# Designing a minibinder for triosephosphate isomerase

The target is triosephosphate isomerase: MLPATLIGCSSKSYFTADSARAWFRIVTEGLAATPEGAEDVFLCPSFPLIRDALDALRPLGGLVGAQDVSRFPAGAYTGEVSAELLAGMGARFVMIGHPERVKHLGEGPSDFAVKAEAAAEAGLVPILIVGEPERGADPEQIIRPQIDIAFGGISSDAPVIVAYEPTWAIGAAEPAPGDHVVGVVARIREMLAERRGESRVLYGGSAGPGTFDAIAAAGRERGDAAGIPDGVFLGRAGVDPRTFLATVAEVRAAVAA

The starting design is: SREERLRRELRRELREVDEKWKEKFREMERRSGGVSDEEYQKLYRQQWEEAIKVAAEFREKRR

A model of the two together, with the target as the first chain:
Amino acid sequence: MLPATLIGCSSKSYFTADSARAWFRIVTEGLAATPEGAEDVFLCPSFPLIRDALDALRPLGGLVGAQDVSRFPAGAYTGEVSAELLAGMGARFVMIGHPERVKHLGEGPSDFAVKAEAAAEAGLVPILIVGEPERGADPEQIIRPQIDIAFGGISSDAPVIVAYEPTWAIGAAEPAPGDHVVGVVARIREMLAERRGESRVLYGGSAGPGTFDAIAAAGRERGDAAGIPDGVFLGRAGVDPRTFLATVAEVRAAVAA
Amino acid sequence: SREERLRRELRRELREVDEKWKEKFREMERRSGGVSDEEYQKLYRQQWEEAIKVAAEFREKRR
């Protein structure tokens, strides 16, 4: 069963050992002071930190994912981290298809499909990163194929997460407009409605404090609840533990209203 | 099952697209002593355009 609301962070490769320890301490202390604990929270840290994240977050109800997974089954693949190992450790999620892996590591469409299948076969929930490359592109022409390619090899009953991150907004000074995000999220939700299993849609653009409130306000103004994401997926901004806690409080307050 | 066979066929064809484009990247690197960011982005877009056509064909077969 997926939480109805998800507030997450991918630390990418920003943590040092010291900053990770500080993040865990500050975030768990802040969440423990709330009645919800971490029940709607997840972190996708670098591989060496997955055990530490599980130890910190799981007692509060929090979840952990990996930023990547081997395209191969467990076996003679030195350096790879298998989906079976991640699942056996207690990880819940695996990120698939992040643009930085495409750009820096040469991942292609077959990697998306194979890694999503490996994740689902091990009982992990894939988090597919989708987004149109430029303003004005039709989501049906761009995002639907991204979903079809990545999820085409897994059961329609398997739970999935899609994180919407318009490529033109990655690293941009200004976030994507709330009306735009609402329109695209509603379309993604329709695409996923063809599946029998649970799905969640997160916003992962230049997300930070104020982002979810702006999107939710736009969704209410349009009368389009389906266009309000199920939460947010922070990158660099969430590596600051106080920014992450502020975002958790924001999303919880918006969902409760 | 038919769905399982179509799924394996899709996966195989996507891998063939990716292997074709990896060789194109290697060939370009050999010629010019490197691939500019613009050249890389162009090749990557072409790779994705081909992958999308493959996926569209399989989507049609599943109907």

Every structure and binding outcome here is a computer prediction, and none is a measurement.

## The two binder helices

Is L14M predicted to make this binder stickier to the target? No, less sticky. L14, on the binder's first helix, rests against the target's S110 and I149. With methionine there, no reliable bound arrangement emerges. Both side chains are hydrophobic, so the site may prefer leucine's compact, branched shape to a longer, more flexible one. The starting design stays.

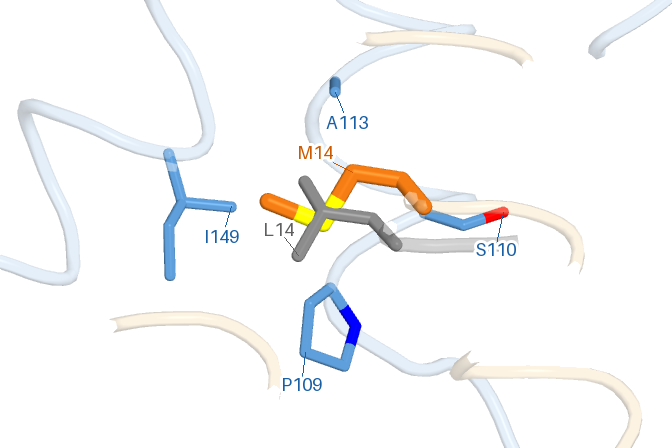
L14M near the target's P109, S110, A113 and I149, with the old side chain gray, the new one orange and target residues blue. Here and below, any dashes link polar atoms that lie close in one sampled model; a bond that most other predictions lack is treated as absent in the text.

Suppose someone swapped in I52A/F58W. Would that be a predicted upgrade for binding? Yes, an upgrade. On the second helix, I52 lies against the target's P145, while alanine only grazes P145 and I149. F58 has no lasting contact, but the larger tryptophan reaches the target's D148 and G152, where glycine's lack of a side chain may leave room for a flat ring.

The binder also shifts. Its R7 gains the target's I154 and S155 and its L10 gains G152, while its L14 leaves S110 and its D18 leaves G108. Neither substitution can be credited alone, and both carry forward.

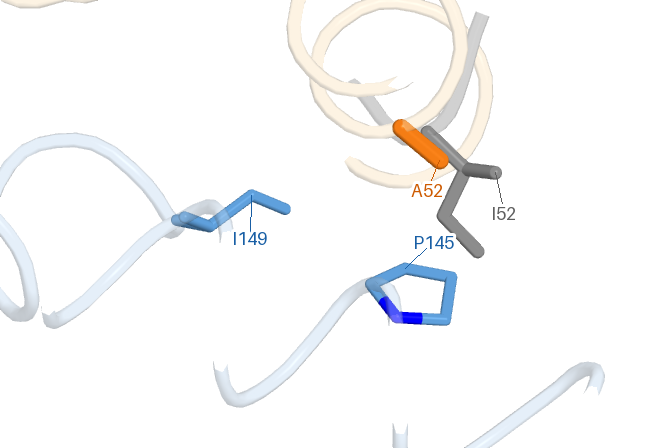
I52A beside the target's P145 and I149.

Would the L14P/Y44A variant be predicted to bind less well than the best design so far? Yes, much weaker binding is predicted, and the complex cannot be modelled with confidence. Beforehand, the binder's L14 touches the target's I149, while its Y44 has no stable contact. Proline lacks the backbone hydrogen that a helix needs, making it the likelier culprit, though this step cannot separate the two. Both are dropped.

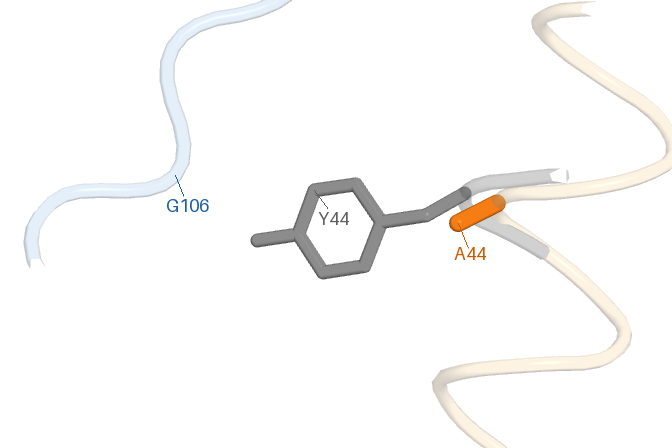
Y44A near the target's G106, with the variant laid onto the earlier design's pose.

## Along the first helix

Does R11Y make the binder stickier in the predictions? No, about equally sticky. The binder's R11 forms a salt bridge with the target's E117 and a hydrogen bond to the G153 backbone. Tyrosine instead lies against A113, V114 and E117, hydrogen bonding to the last. As the binder shifts, its R7 takes up a salt bridge with E117 but leaves I154 and S155. These gains and losses appear to cancel, and R11 stays.

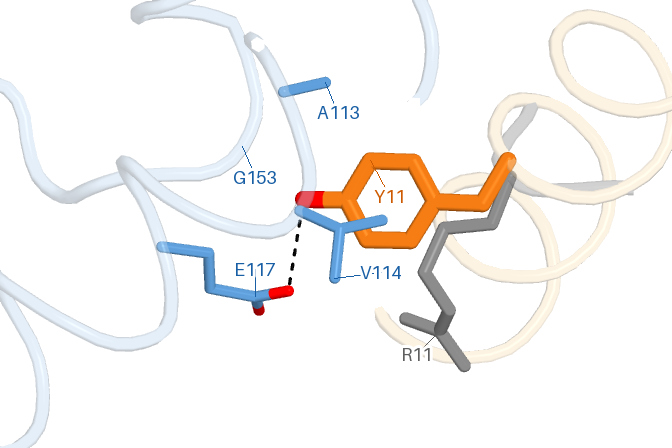
R11Y with the target's A113, V114, E117 and G153, the old binder laid onto the new pose.

Suppose E3K were swapped in. Would the modelled binding get an upgrade? No, a downgrade. E3, near the binder's N-terminus, forms a salt bridge with the target's R196. Lysine reverses the charge and finds no steady partner. The binder moves, bringing its R15 close to the target's similarly charged R71. The lost bridge is a plausible cause, and E3 is kept.

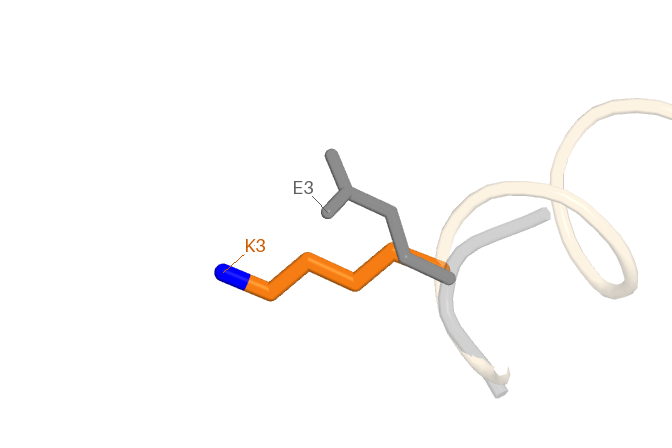
E3K, with the old binder laid onto the new pose and no target residue close enough to draw.

Would the E3P variant be expected to bind less well than the best design so far? Yes, weaker binding is expected. Proline also gives up the bridge to the target's R196, and the binder's R7 and L10 again lose contacts along the target's G152 to S155. Since a neutral and a positive replacement both fall short, the missing acid is the simplest shared explanation. E3 remains.

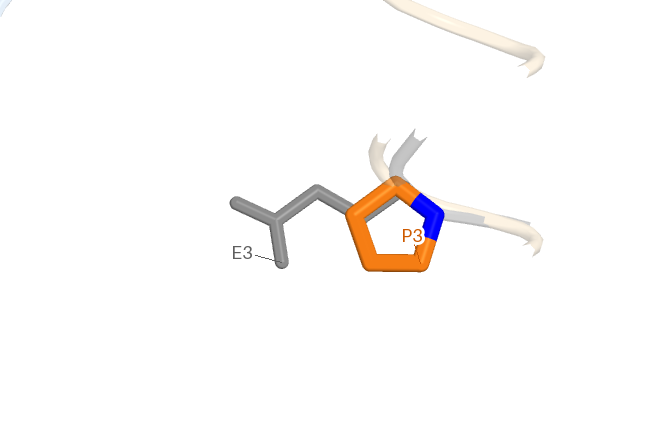
E3P, with the old binder laid onto the new pose and no target residue near enough to show.

Is D18S computed to make the binder stickier? Yes, stickier. The binder's D18 has a salt bridge with the target's R71 and a hydrogen bond to S110, whereas serine merely brushes S110. The contacts do not explain the gain. One possibility is that a small neutral side chain sits more easily near the target's acidic D111, which D18 approaches in the starting design. D18S carries forward.

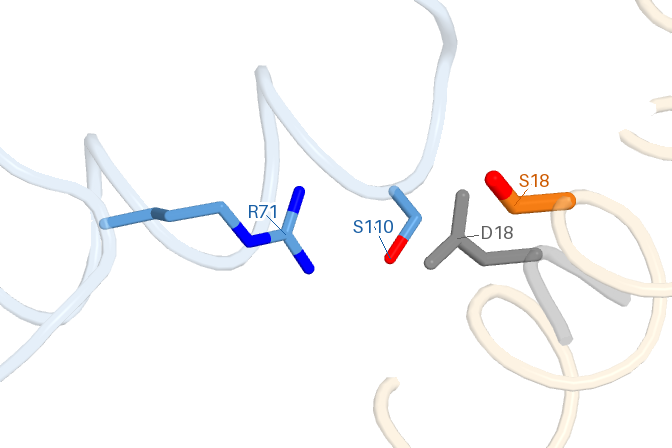
D18S beside the target's R71 and S110.

Would swapping in L10H/S18Y be an upgrade for predicted binding? No, a large downgrade, with no dependable placement on the target. The binder's L10 lies on the target's G152, and its S18 just reaches S110. Histidine puts a polar ring at a hydrophobic contact, and tyrosine adds bulk where a small residue has just done well. Either could be responsible, and neither is kept.

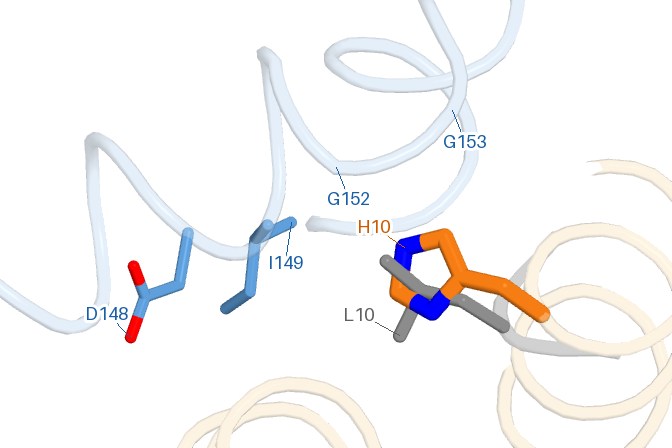
L10H near the target's D148, I149, G152 and G153.

Is a variant with L14P alone predicted to bind less well than the best design so far? Yes, far weaker binding is predicted. The binder's L14 sits against the target's I149, and with proline no convincing complex forms. Proline probably both distorts the helix and removes hydrophobic packing. This suggests that it could account for the earlier L14P/Y44A result without help from Y44A. Leucine stays.

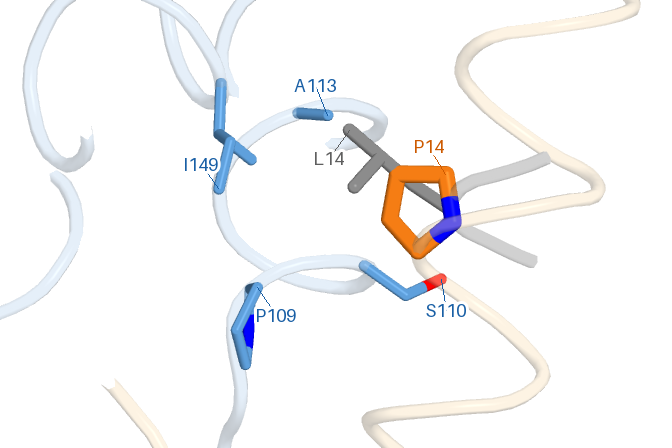
L14P near the target's P109, S110, A113 and I149.

## The second helix and its partners on the first

Is Y44F/W48N predicted to make the binder stickier? No, far less sticky, and its position on the target becomes uncertain. By now the binder's Y44 touches the target's V102 and E107 and hydrogen bonds to the E107 backbone. Its W48 spans G108, P109, F112 and I149. Phenylalanine lacks tyrosine's hydroxyl, and small, polar asparagine is a poor match for that largely hydrophobic patch. Their separate effects are unknown, and both are discarded.

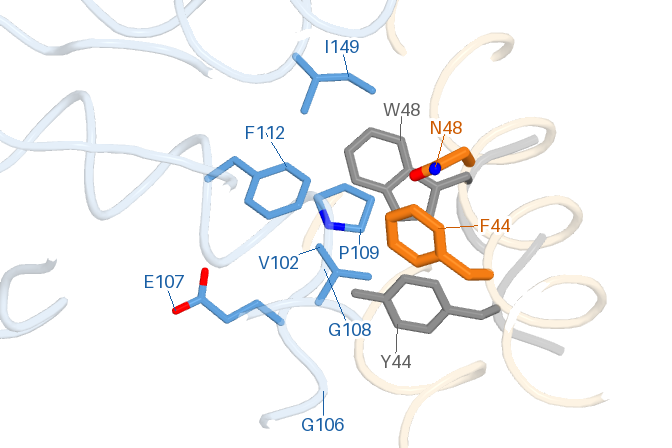
Y44F/W48N with the target's V102, G106, E107, G108, P109, F112 and I149.

Suppose someone tried R7I/W48F. Would that be an upgrade for modelled binding? No, a steep downgrade. The binder's R7 runs along the target's G153, I154 and S155, but isoleucine reaches only G153. Phenylalanine at binder position 48 keeps I149 and picks up P145 and Q146, yet gives up G108, P109 and F112. The binder's E3 also loses its bridge to R196, and its L14 leaves I149. Reduced reach at either position may be to blame, and R7 and W48 both stay.

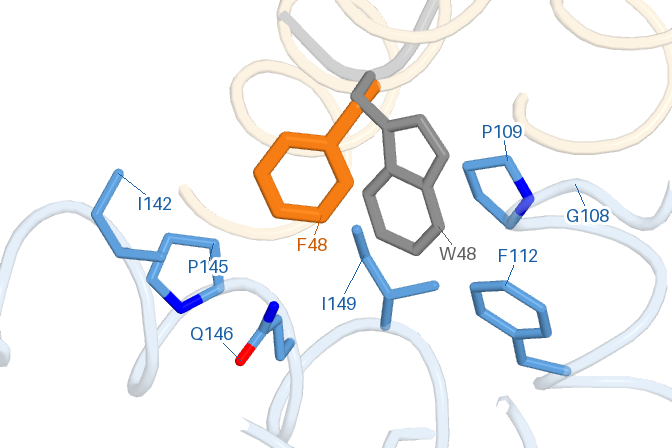
W48F among the target's G108, P109, F112, I142, P145, Q146 and I149.

Would the Y40R variant be expected to bind less well than the best design so far? No, better binding is expected. The binder's Y40 only skims the target's G106, and arginine makes no consistent contact at this step. The binder's Y44 even loses its hold on E107. The contacts leave the improvement unexplained, and Y40R carries forward.

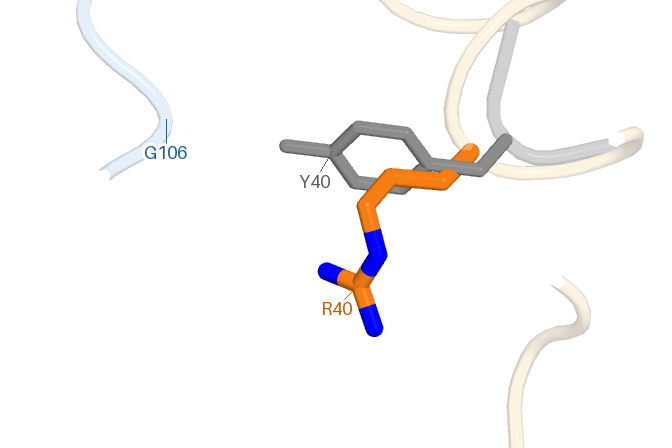
Y40R near the target's G106.

Does E3W/W58Q make for a stickier binder in the predictions? No, a much less sticky one. Tryptophan at binder position 3 loses the bridge to the target's R196, and glutamine at 58 loses the packing on D148 and G152. The binder's R62 gains a hydrogen bond to the G152 backbone, but its R7 slips off I154 and S155. Losing E3 has been costly before, so the share owed to W58Q is unclear. Neither is retained.

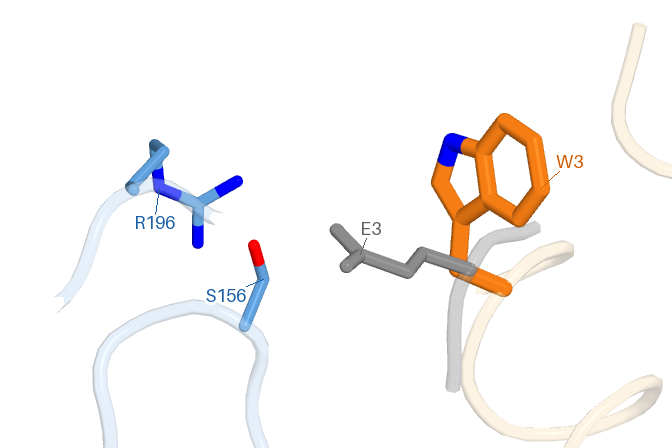
E3W near the target's S156 and R196.

Suppose V17I/Q47D were swapped in. Would that be a predicted upgrade? Yes, an upgrade. The binder's V17 has no regular contact, while the longer isoleucine reaches the target's S110. The binder's Q47 rests on P109. Aspartate keeps that contact, adds G108 and hydrogen bonds to both the backbone and side chain of S110. Acidic side chains often pair well with the start of a helix, like the target's here, which may offset the nearby negative charge of the target's D111.

Elsewhere, the binder's R11 gains a salt bridge with E121 and its L14 reaches A113, though its W48 leaves F112. The credit belongs to the pair, and both carry forward.

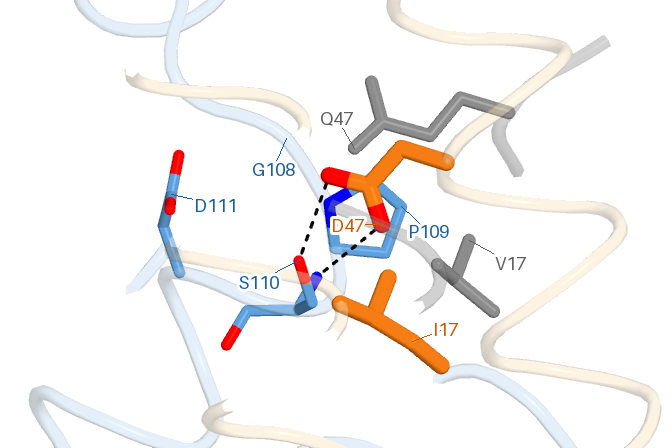
V17I/Q47D with the target's G108, P109, S110 and D111.

Would the W48Q variant be predicted to bind less well than the best design so far? Yes, much weaker binding is predicted. The binder's W48 covers the target's P109, P145, Q146 and I149, but glutamine retains only P109. The binder's L14 and W58 lose packing too. This single substitution suggests that the broad ring helps seat both helices, in keeping with the paired steps involving position 48. Tryptophan stays.

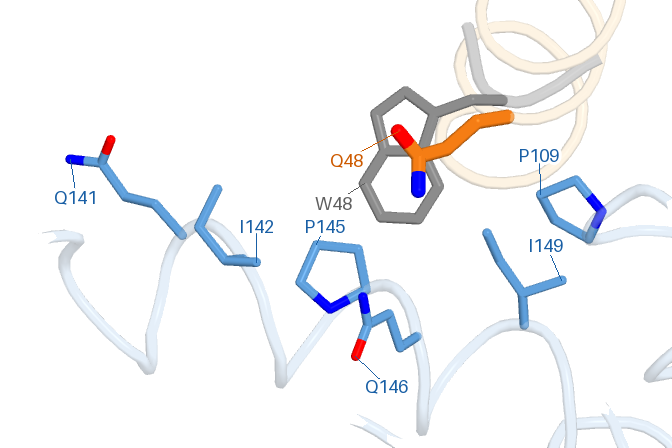
W48Q among the target's P109, Q141, I142, P145, Q146 and I149.

## What this target wants

The best design overall carries V17I/D18S/Y40R/Q47D/I52A/F58W and is predicted to bind far better than the start, with a confidently modelled interface.

Its sequence is: SREERLRRELRRELREISEKWKEKFREMERRSGGVSDEERQKLYRQDWEEAAKVAAEWREKRR

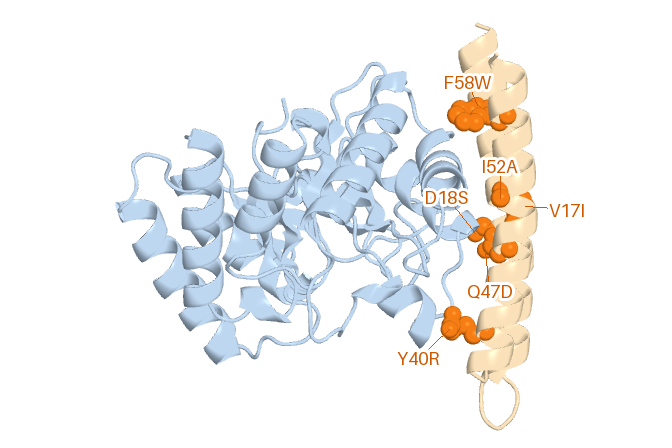
The whole final complex, with the target pale blue, the binder pale orange and side chains that differ from the start as orange spheres.

The predictions favor a hydrophobic center on the target's I149, with binder W48 also reaching P109 and P145, and binder L14 reaching A113. Binder L10 and W58 cover the target's G152, and R7 lies along G153 to S155, though these three are changed only in paired steps.

Around that center, they favor an acid at binder position 3 for the target's R196. Position 11 accepts arginine or tyrosine facing the target's E117. Near the target's S110, the favored arrangement is a small, neutral binder S18 with the I17/D47 pair. Arginine is preferred to tyrosine at binder position 40, and in the final complex it hydrogen bonds to the backbone of the target's V102 and K103.

The predictions argue against methionine or proline at binder position 14, against giving up the acid at 3, and against smaller replacements for the tryptophan at 48.